Our target is the RNA-binding protein KhpA, from Actinomycetota.

Here is the target sequence: MDEGAQDITELVKGIVLALVDEPDQAEVTSVYEGETIIVSIQVTPDDVGKIIGRQGRIIKSIRTLARAASSLGDGEQVEVEVLD

And here is the starting nanobody, numbered sequentially along its chain, as is the target: EVQLQASGGGFVQPGGSLRLSCAASGYIYSIPIMGWFRQAPGKEREFVSAITLGKIRRTYYADSVKGRFTISRDNSKNTVYLQMNSLRAEDTATYYCAPLVFRGGRLELLEYDYWGQGTQVTVSS

Backbone model:
Amino acid sequence: MDEGAQDITELVKGIVLALVDEPDQAEVTSVYEGETIIVSIQVTPDDVGKIIGRQGRIIKSIRTLARAASSLGDGEQVEVEVLD
Amino acid sequence: EVQLQASGGGFVQPGGSLRLSCAASGYIYSIPIMGWFRQAPGKEREFVSAITLGKIRRTYYADSVKGRFTISRDNSKNTVYLQMNSLRAEDTATYYCAPLVFRGGRLELLEYDYWGQGTQVTVSS
């Protein structure tokens, strides 16, 4: 994992840990698929709604921030997915 | 890079059991999900089962194997297992393991150069 993906992963992880009730069960990882960074969020079932938010507003905000962070760095494409 | 090695195949009679292993080496990325696929001659490769590799354990099964196959993991050995019970002739195939991600609400292959030869499972009288 290169430094760009690590920085984005830690950004998303910080947000997730602040939103969930069980941070010890939360895990945020990333992998490359070609030039795209795929960030995967895994939380307890009861915490999934806190990541998605009403009408998807929280997950949309997380995606926006992750893409903005990538634009300031290497400019890589970023996808953020919640494992459910 | 990540290298995956599937093993444990063999010949078995209908109703028999086999346990497959998928060992990962060269692990430098956090792979979120590992899956098993199979391909019979003349057919397309099909999904069999998957398991998450993070703190929360979730398993996924194709309908055709649900109740007969059990996927498991030993993260200390970077190994995923597929216990195959009540084997049938239609389970005959080459079995492959592969890393997966969720994308758009579905399990998708995370492409690596590792589609090796797989491990052959043959179920016949």

Every structure and binding outcome we discuss is a computational prediction, not a measurement.

We begin with Ile56→Leu, in the binder's CDR2. The bottom line is a predicted improvement in binding. Isoleucine rests against the target's Gln42, Val43 and Thr44, where a strand runs into a loop, and its backbone forms a hydrogen bond with Gln42. Leucine keeps Val43 and Thr44 and reaches Gln25, but gives up Gln42, while the binder's Arg103 comes away from the target's Ile38. Leucine branches farther from the backbone, which may explain its reach, though this exchange of contacts does not obviously account for the gain. The Leu56 design becomes the baseline.

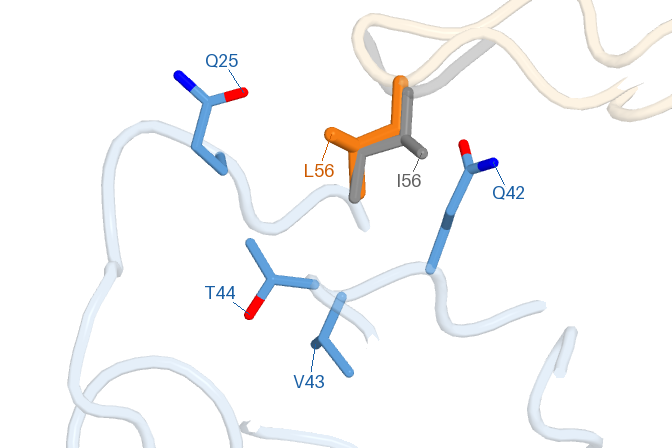
Ile56→Leu beside the target's Gln25, Gln42, Val43 and Thr44, with the old side chain in gray, the new one in orange and target residues in blue. Here and below, any dashes link polar atoms that lie close in one sampled model; the text counts only contacts that most of the models share.

Round two tries Phe102→Lys, in CDR3. Our model estimates that this greatly diminishes binding. The phenylalanine ring lies against Leu83, near the end of the target chain, and with lysine there is no reliable bound arrangement to inspect. Trading a broad nonpolar surface for a flexible, charged chain may cost more than this version of the binder can absorb. We keep the baseline.

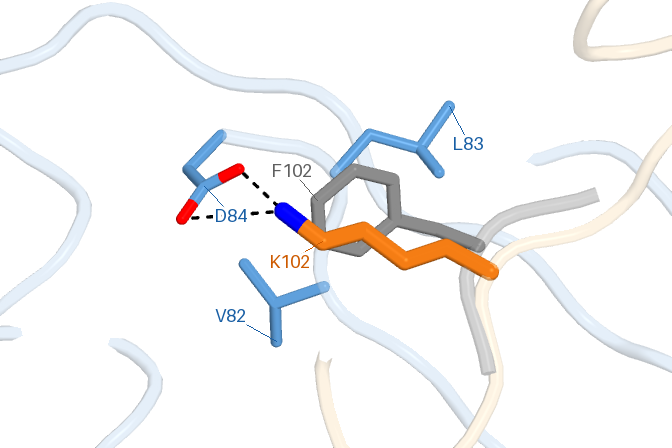
Phe102→Lys, with the target's Val82, Leu83 and Asp84.

Next door, we have Arg103→Lys. In summary, the prediction is a major setback. Arginine forms salt bridges with the target's Glu33 and Glu79, and the lysine variant cannot be placed on the target with confidence. Notice that the charge is the same. Arginine is longer and spreads its hydrogen bond donors over a flat guanidinium group, so it is probably better able to span these glutamates. Arg103 stays.

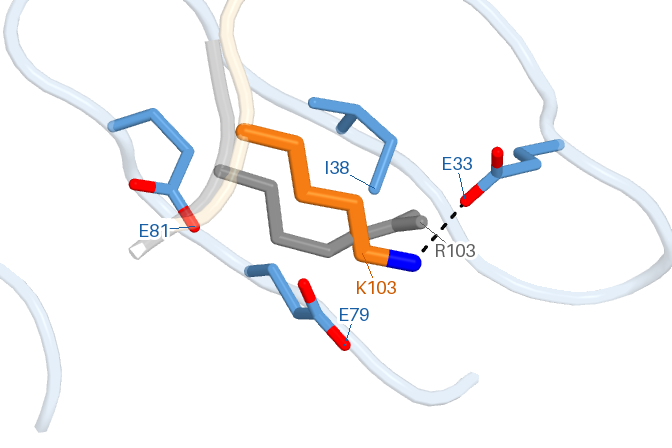
Arg103→Lys, with the target's Glu33, Ile38, Glu79 and Glu81.

Round four combines Phe102→Leu and Leu110→Ser, both in CDR3. For this variant, the predicted affinity declines. In the baseline, Phe102 covers the target's Leu83, and Leu110 sits against the target's Val31 and Glu33. The variant's placement is too uncertain to tell us what replaces those contacts. Both mutations remove nonpolar surface, a plausible cost, but we cannot divide the blame between them. Neither is kept.

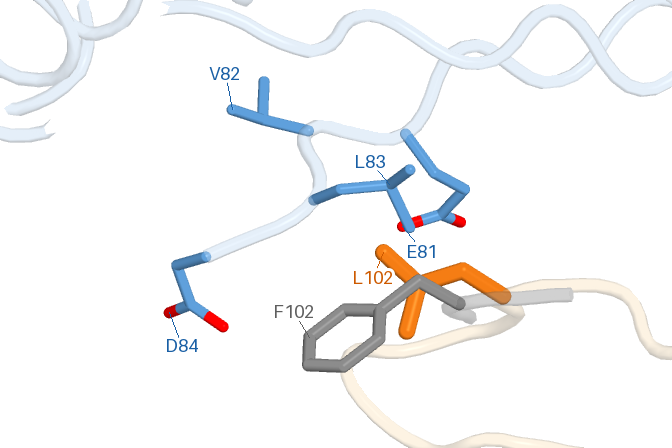
Phe102→Leu, with the target's Glu81, Val82, Leu83 and Asp84.

Now we pair Tyr29→Arg, in CDR1, with Phe102→Met. With these in place, the target is predicted to be engaged about as well as by the baseline. Tyr29 only grazes the target's Thr29, and arginine finds no lasting partner. Methionine takes over the contact with Leu83, as a sizeable nonpolar side chain might be expected to. Elsewhere, the binder's Ser30 gains a hydrogen bond to the backbone of the target's Ser30, and Arg103 returns to the target's Ile38. So position 102 apparently need not be aromatic, at least in this pairing. The baseline stands.

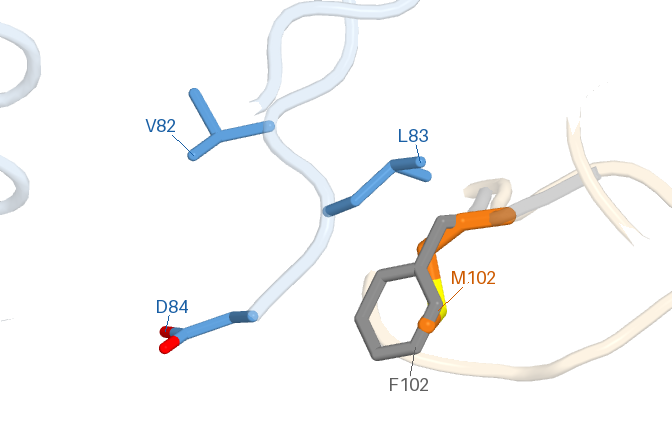
Phe102→Met, with the target's Val82, Leu83 and Asp84.

Round six brings Val101→Ile together with Phe102→Lys. Computed affinity following these mutations turns out far lower. Val101 ordinarily touches the target's Ile38, next to the Phe102 contact with Leu83, but here no dependable complex emerges. Lysine alone already does comparable damage on this baseline, so we learn little about the extra carbon at 101, except that it offers no rescue. We drop both.

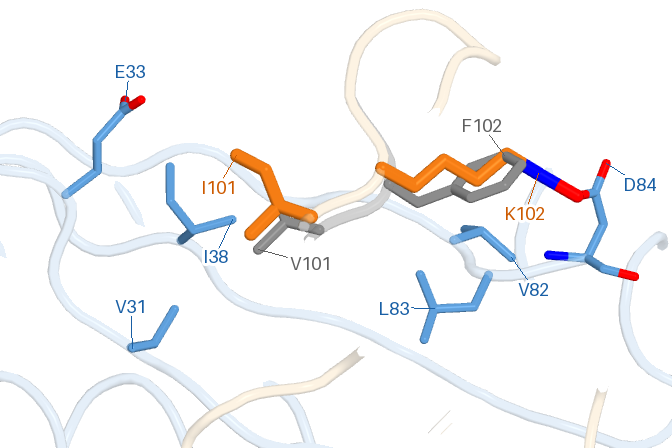
Val101→Ile and Phe102→Lys, with the target's Val31, Glu33, Ile38, Val82, Leu83 and Asp84.

Next come Ser30→Gly, in CDR1, and Glu111→Gly, in CDR3. The bottom line here is much better predicted binding. The binder's Ser30 only skims the target strand from Thr29 to Val31, and Glu111 merely brushes Tyr32. The glycines both make backbone hydrogen bonds, Gly30 with the target's Thr29 and Gly111 with its Glu33. Having no side chain, glycine can approach closely and adopt backbone angles that other residues resist, which may let both loops settle against this strand. Removing Glu111 could also ease repulsion from an acidic surface. We cannot say which mutation matters more, and both enter the baseline.

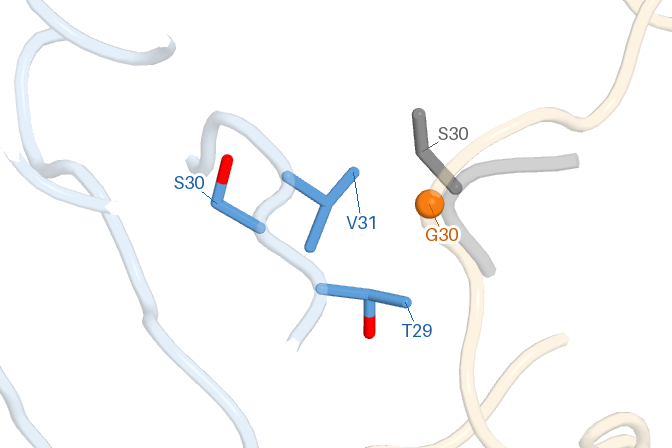
The binder's Ser30→Gly, with the target's Thr29, Ser30 and Val31.

Round eight is Leu56→Ile, restoring the original residue. Our model estimates that binding is essentially unchanged. In the current baseline, leucine touches the target's Gln25, Gln42, Val43 and Thr44, and its backbone now bonds to Gln42. Isoleucine retains all of this except Gln25. Leucine's earlier advantage therefore seems to depend on the rest of the binder, and here either side chain serves. We stay with leucine.

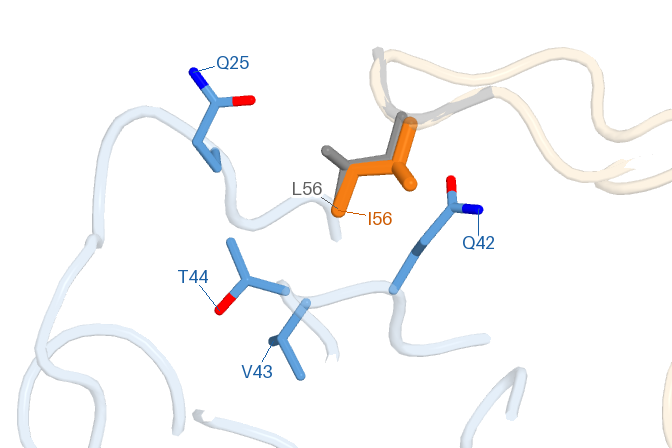
Leu56→Ile, with the target's Gln25, Gln42, Val43 and Thr44.

At the same position, consider Leu56→Thr. The summary is a severe predicted setback. Leucine's contacts with the target's Gln25 and Gln42 through Thr44 give way to a complex too uncertain to read. Threonine branches close to the backbone, just as isoleucine does, so branching is unlikely to be the trouble. More likely, it is too small and polar for a patch that takes a larger hydrocarbon side chain. Leu56 remains.

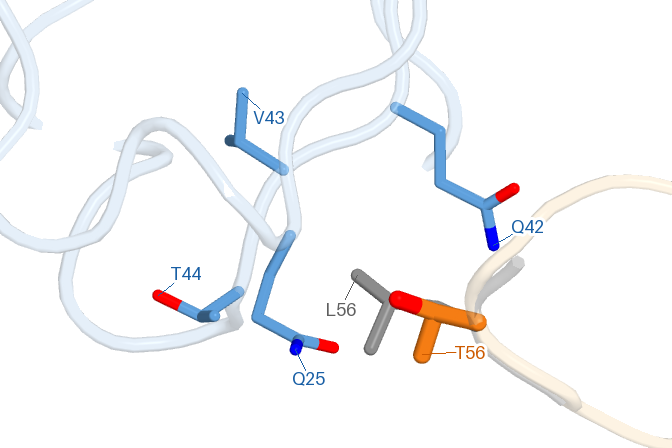
Leu56→Thr, laid onto the earlier design's pose, with the target's Gln25, Gln42, Val43 and Thr44.

Round ten returns to CDR3 with Leu110→Tyr. For this variant, the predicted affinity falls steeply. Tyrosine keeps leucine's contacts with the target's Val31 and Glu33, adds Tyr32, and forms a hydrogen bond to that residue's backbone. Arg103 also regains the target's Ile38. But Gly111 loses its backbone bond to Glu33, and Phe102 loses the contact it has in this baseline with Asp84. The bulky ring may be displacing the loop, which shows us why a mutation must be judged beyond its own contacts. We keep leucine.

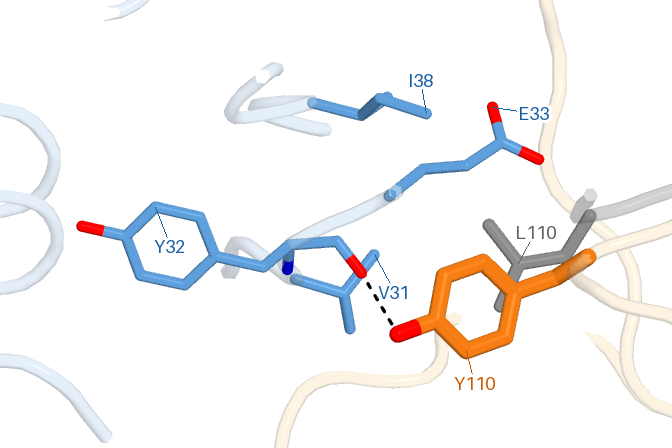
Leu110→Tyr, with the target's Val31, Tyr32, Glu33 and Ile38.

Over in CDR1, we try Ile33→Lys. With lysine in place, the target is predicted to be engaged far less well than by the baseline. Isoleucine joins Phe102 against the target's Leu83, whereas the lysine variant finds no convincing way to dock. The likely difficulty is putting a charge into a nonpolar contact, even on a target this acidic. The baseline is unchanged.

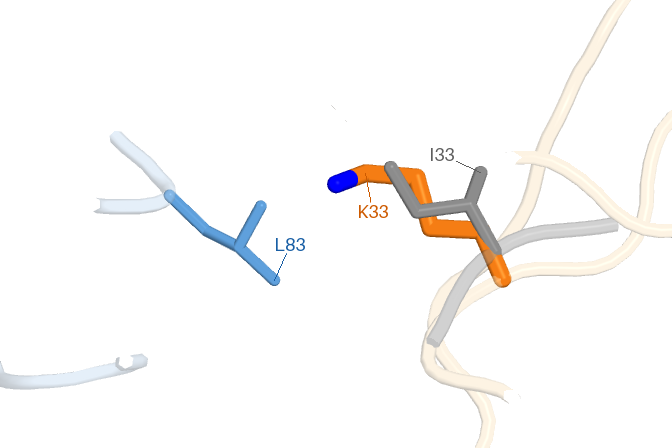
Ile33→Lys, with the target's Leu83.

Round twelve is Leu110→Val. Modelled affinity following this mutation turns out lower. Where leucine sits firmly on the target's Val31 and Glu33, the shorter valine only just reaches Tyr32 and Glu33. The binder's Gly104 also loses its backbone hydrogen bond to the target's Glu81. Taken with tyrosine, and more tentatively with serine, this suggests that the position needs a medium-sized nonpolar side chain with enough reach. Leu110 stays.

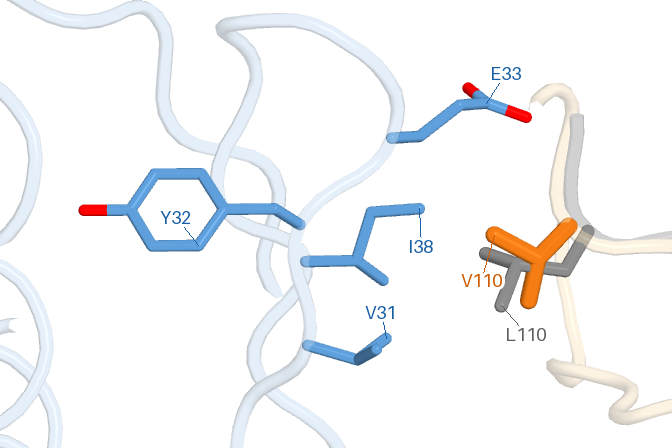
Leu110→Val, with the target's Val31, Tyr32, Glu33 and Ile38.

Now we take Ile33→Leu along with Tyr112→Thr, in CDR3. The bottom line is improved binding, as predicted by the model. Leucine rests on the target's Leu83 just as isoleucine does, and neither tyrosine nor threonine at 112 makes a sustained contact with the target. The contacts do not explain this gain. A subtler fit at 33 or a change in loop shape at 112 is possible, but the mutations are not tested separately. Both join the baseline.

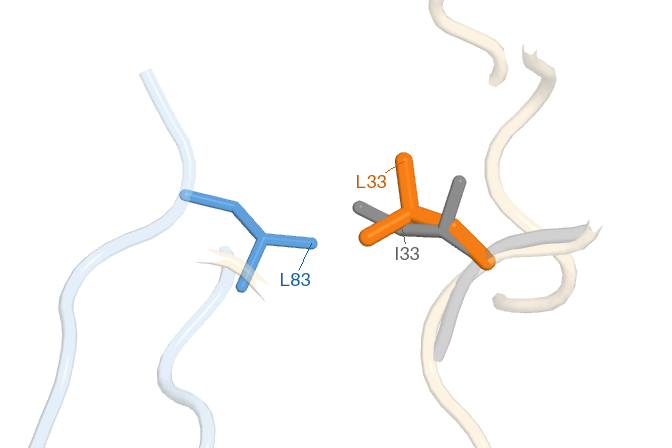
Ile33→Leu, with the target's Leu83.

Round fourteen tests Gly30→Pro. Our model estimates that it sharply diminishes binding. Glycine's backbone hydrogen bond to the target's Thr29 disappears, and proline simply leans against that residue. Proline has no amide hydrogen to donate, and its ring restricts the backbone, so either property could spoil the close approach that glycine allows. We retain Gly30.

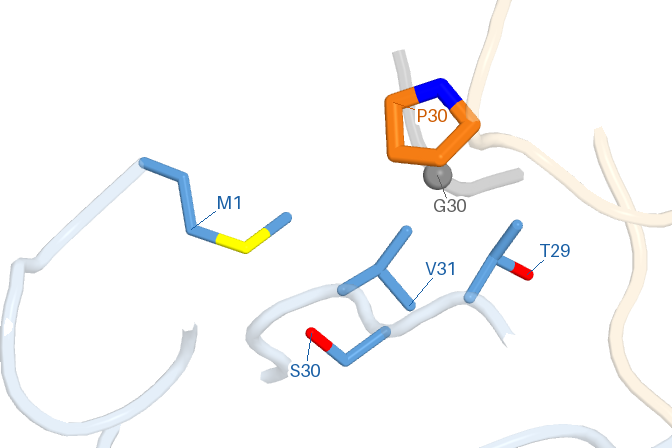
Gly30→Pro, with the target's Met1, Thr29, Ser30 and Val31.

We then revisit Phe102→Lys on the current baseline. In summary, it is predicted to be a neutral change. Phenylalanine lies against the target's Leu83 and Asp84. Lysine keeps Leu83, reaches Glu81, forms a hydrogen bond to the backbone of Val82 and makes a salt bridge with Asp84. Meanwhile, Arg103 gains the target's Ile38 but loses its salt bridge to Glu33, so gains and losses may cancel. Recall how costly this same mutation is in round two. Perhaps the mutations adopted since then hold the binder steadily enough for lysine to use the acidic surroundings. With no net gain, Phe102 stays.

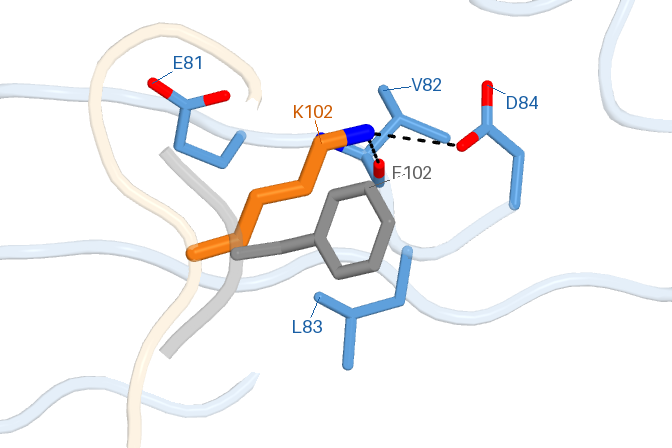
Phe102→Lys, with the target's Glu81, Val82, Leu83 and Asp84.

Round sixteen is Arg103→Tyr. For this variant, the computed affinity drops dramatically. Tyrosine can lie against the target's Glu79, but it is uncharged, and arginine's salt bridges to Glu33 and Glu79 are gone. Together with the lysine result, this suggests that the site needs both a positive charge and arginine's shape. We keep arginine.

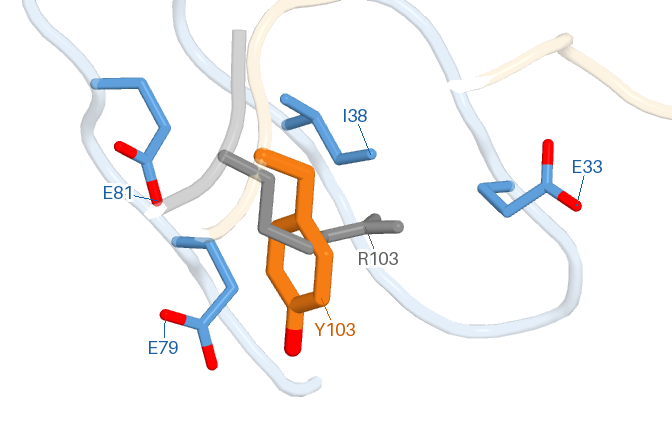
Arg103→Tyr, with the target's Glu33, Ile38, Glu79 and Glu81.

In CDR1, we combine Tyr27→Phe and Gly30→Gln. With these in place, the target is predicted to be engaged much more poorly than by the baseline. Neither residue at 27 has a stable target contact, and glutamine preserves the backbone hydrogen bond to the target's Thr29. The contacts therefore leave the loss unexplained. Glutamine might constrain the loop, or the missing tyrosine hydroxyl might matter within the binder, and we cannot separate those possibilities. Neither mutation is adopted.

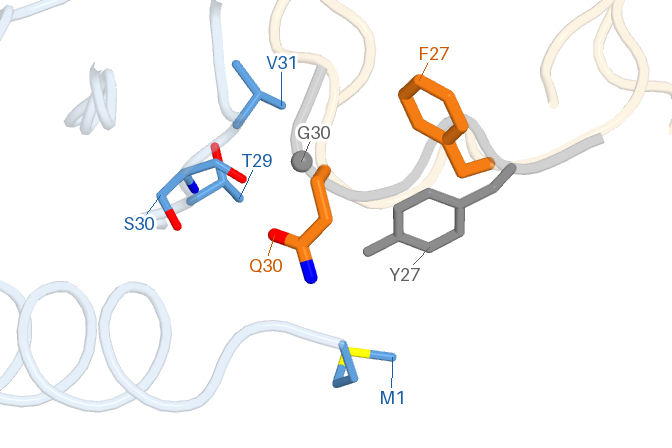
Tyr27→Phe and Gly30→Gln, with the target's Met1, Thr29, Ser30 and Val31.

That leaves the design from round thirteen as the best overall, carrying Ser30→Gly, Ile33→Leu, Ile56→Leu, Glu111→Gly and Tyr112→Thr. It is predicted to bind far better than the starting nanobody, although confidence in its modelled interface is only moderate.

Here is its sequence: EVQLQASGGGFVQPGGSLRLSCAASGYIYGIPLMGWFRQAPGKEREFVSAITLGKLRRTYYADSVKGRFTISRDNSKNTVYLQMNSLRAEDTATYYCAPLVFRGGRLELLGTDYWGQGTQVTVSS

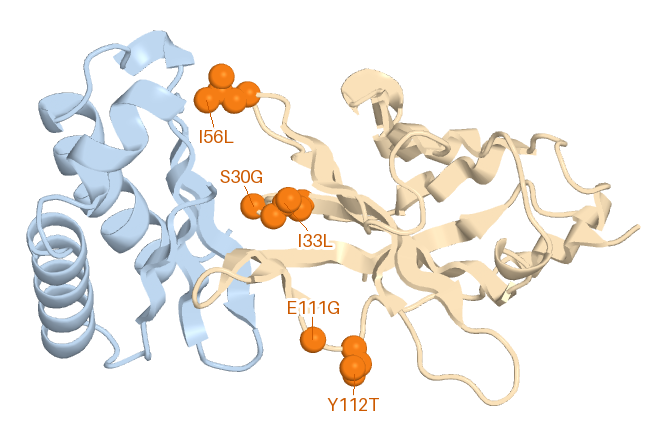
The whole final complex, with the target in pale blue, the binder in pale orange and side chains that differ from the start as orange spheres.

So what does this target want from a binder? The predictions favor arginine at binder position 103, facing the target's Glu33 and Glu79, and nonpolar side chains of the right size around it. That means leucine or isoleucine at 56 for the patch around Gln42 to Thr44, leucine at 110 for Val31 and Glu33, and leucine or isoleucine at 33 for Leu83. Phenylalanine at 102 also covers Leu83, with methionine or lysine tolerated in particular settings. The predictions further favor the pair of glycines at 30 and 111, whose backbones bond to the target's Thr29 and Glu33.

Other binder residues support the modelled interface without being tested individually. Pro32 meets the target's Ser40 and Leu83, Thr52 meets Gln42, and Val101 meets Ile38. Lys55 forms hydrogen bonds with Asp24 and Glu27, Arg58 with the backbone of Leu83 and Asp84, and Gly104 with Glu81.

As for what to avoid, the predictions disfavor lysine or tyrosine at 103, threonine at 56, lysine at 33, proline at 30, and a bulkier or shorter residue at 110. The surface is acidic, but they favor positive charge only where its shape and placement fit, with nonpolar contacts and close backbone approaches carrying much of the rest.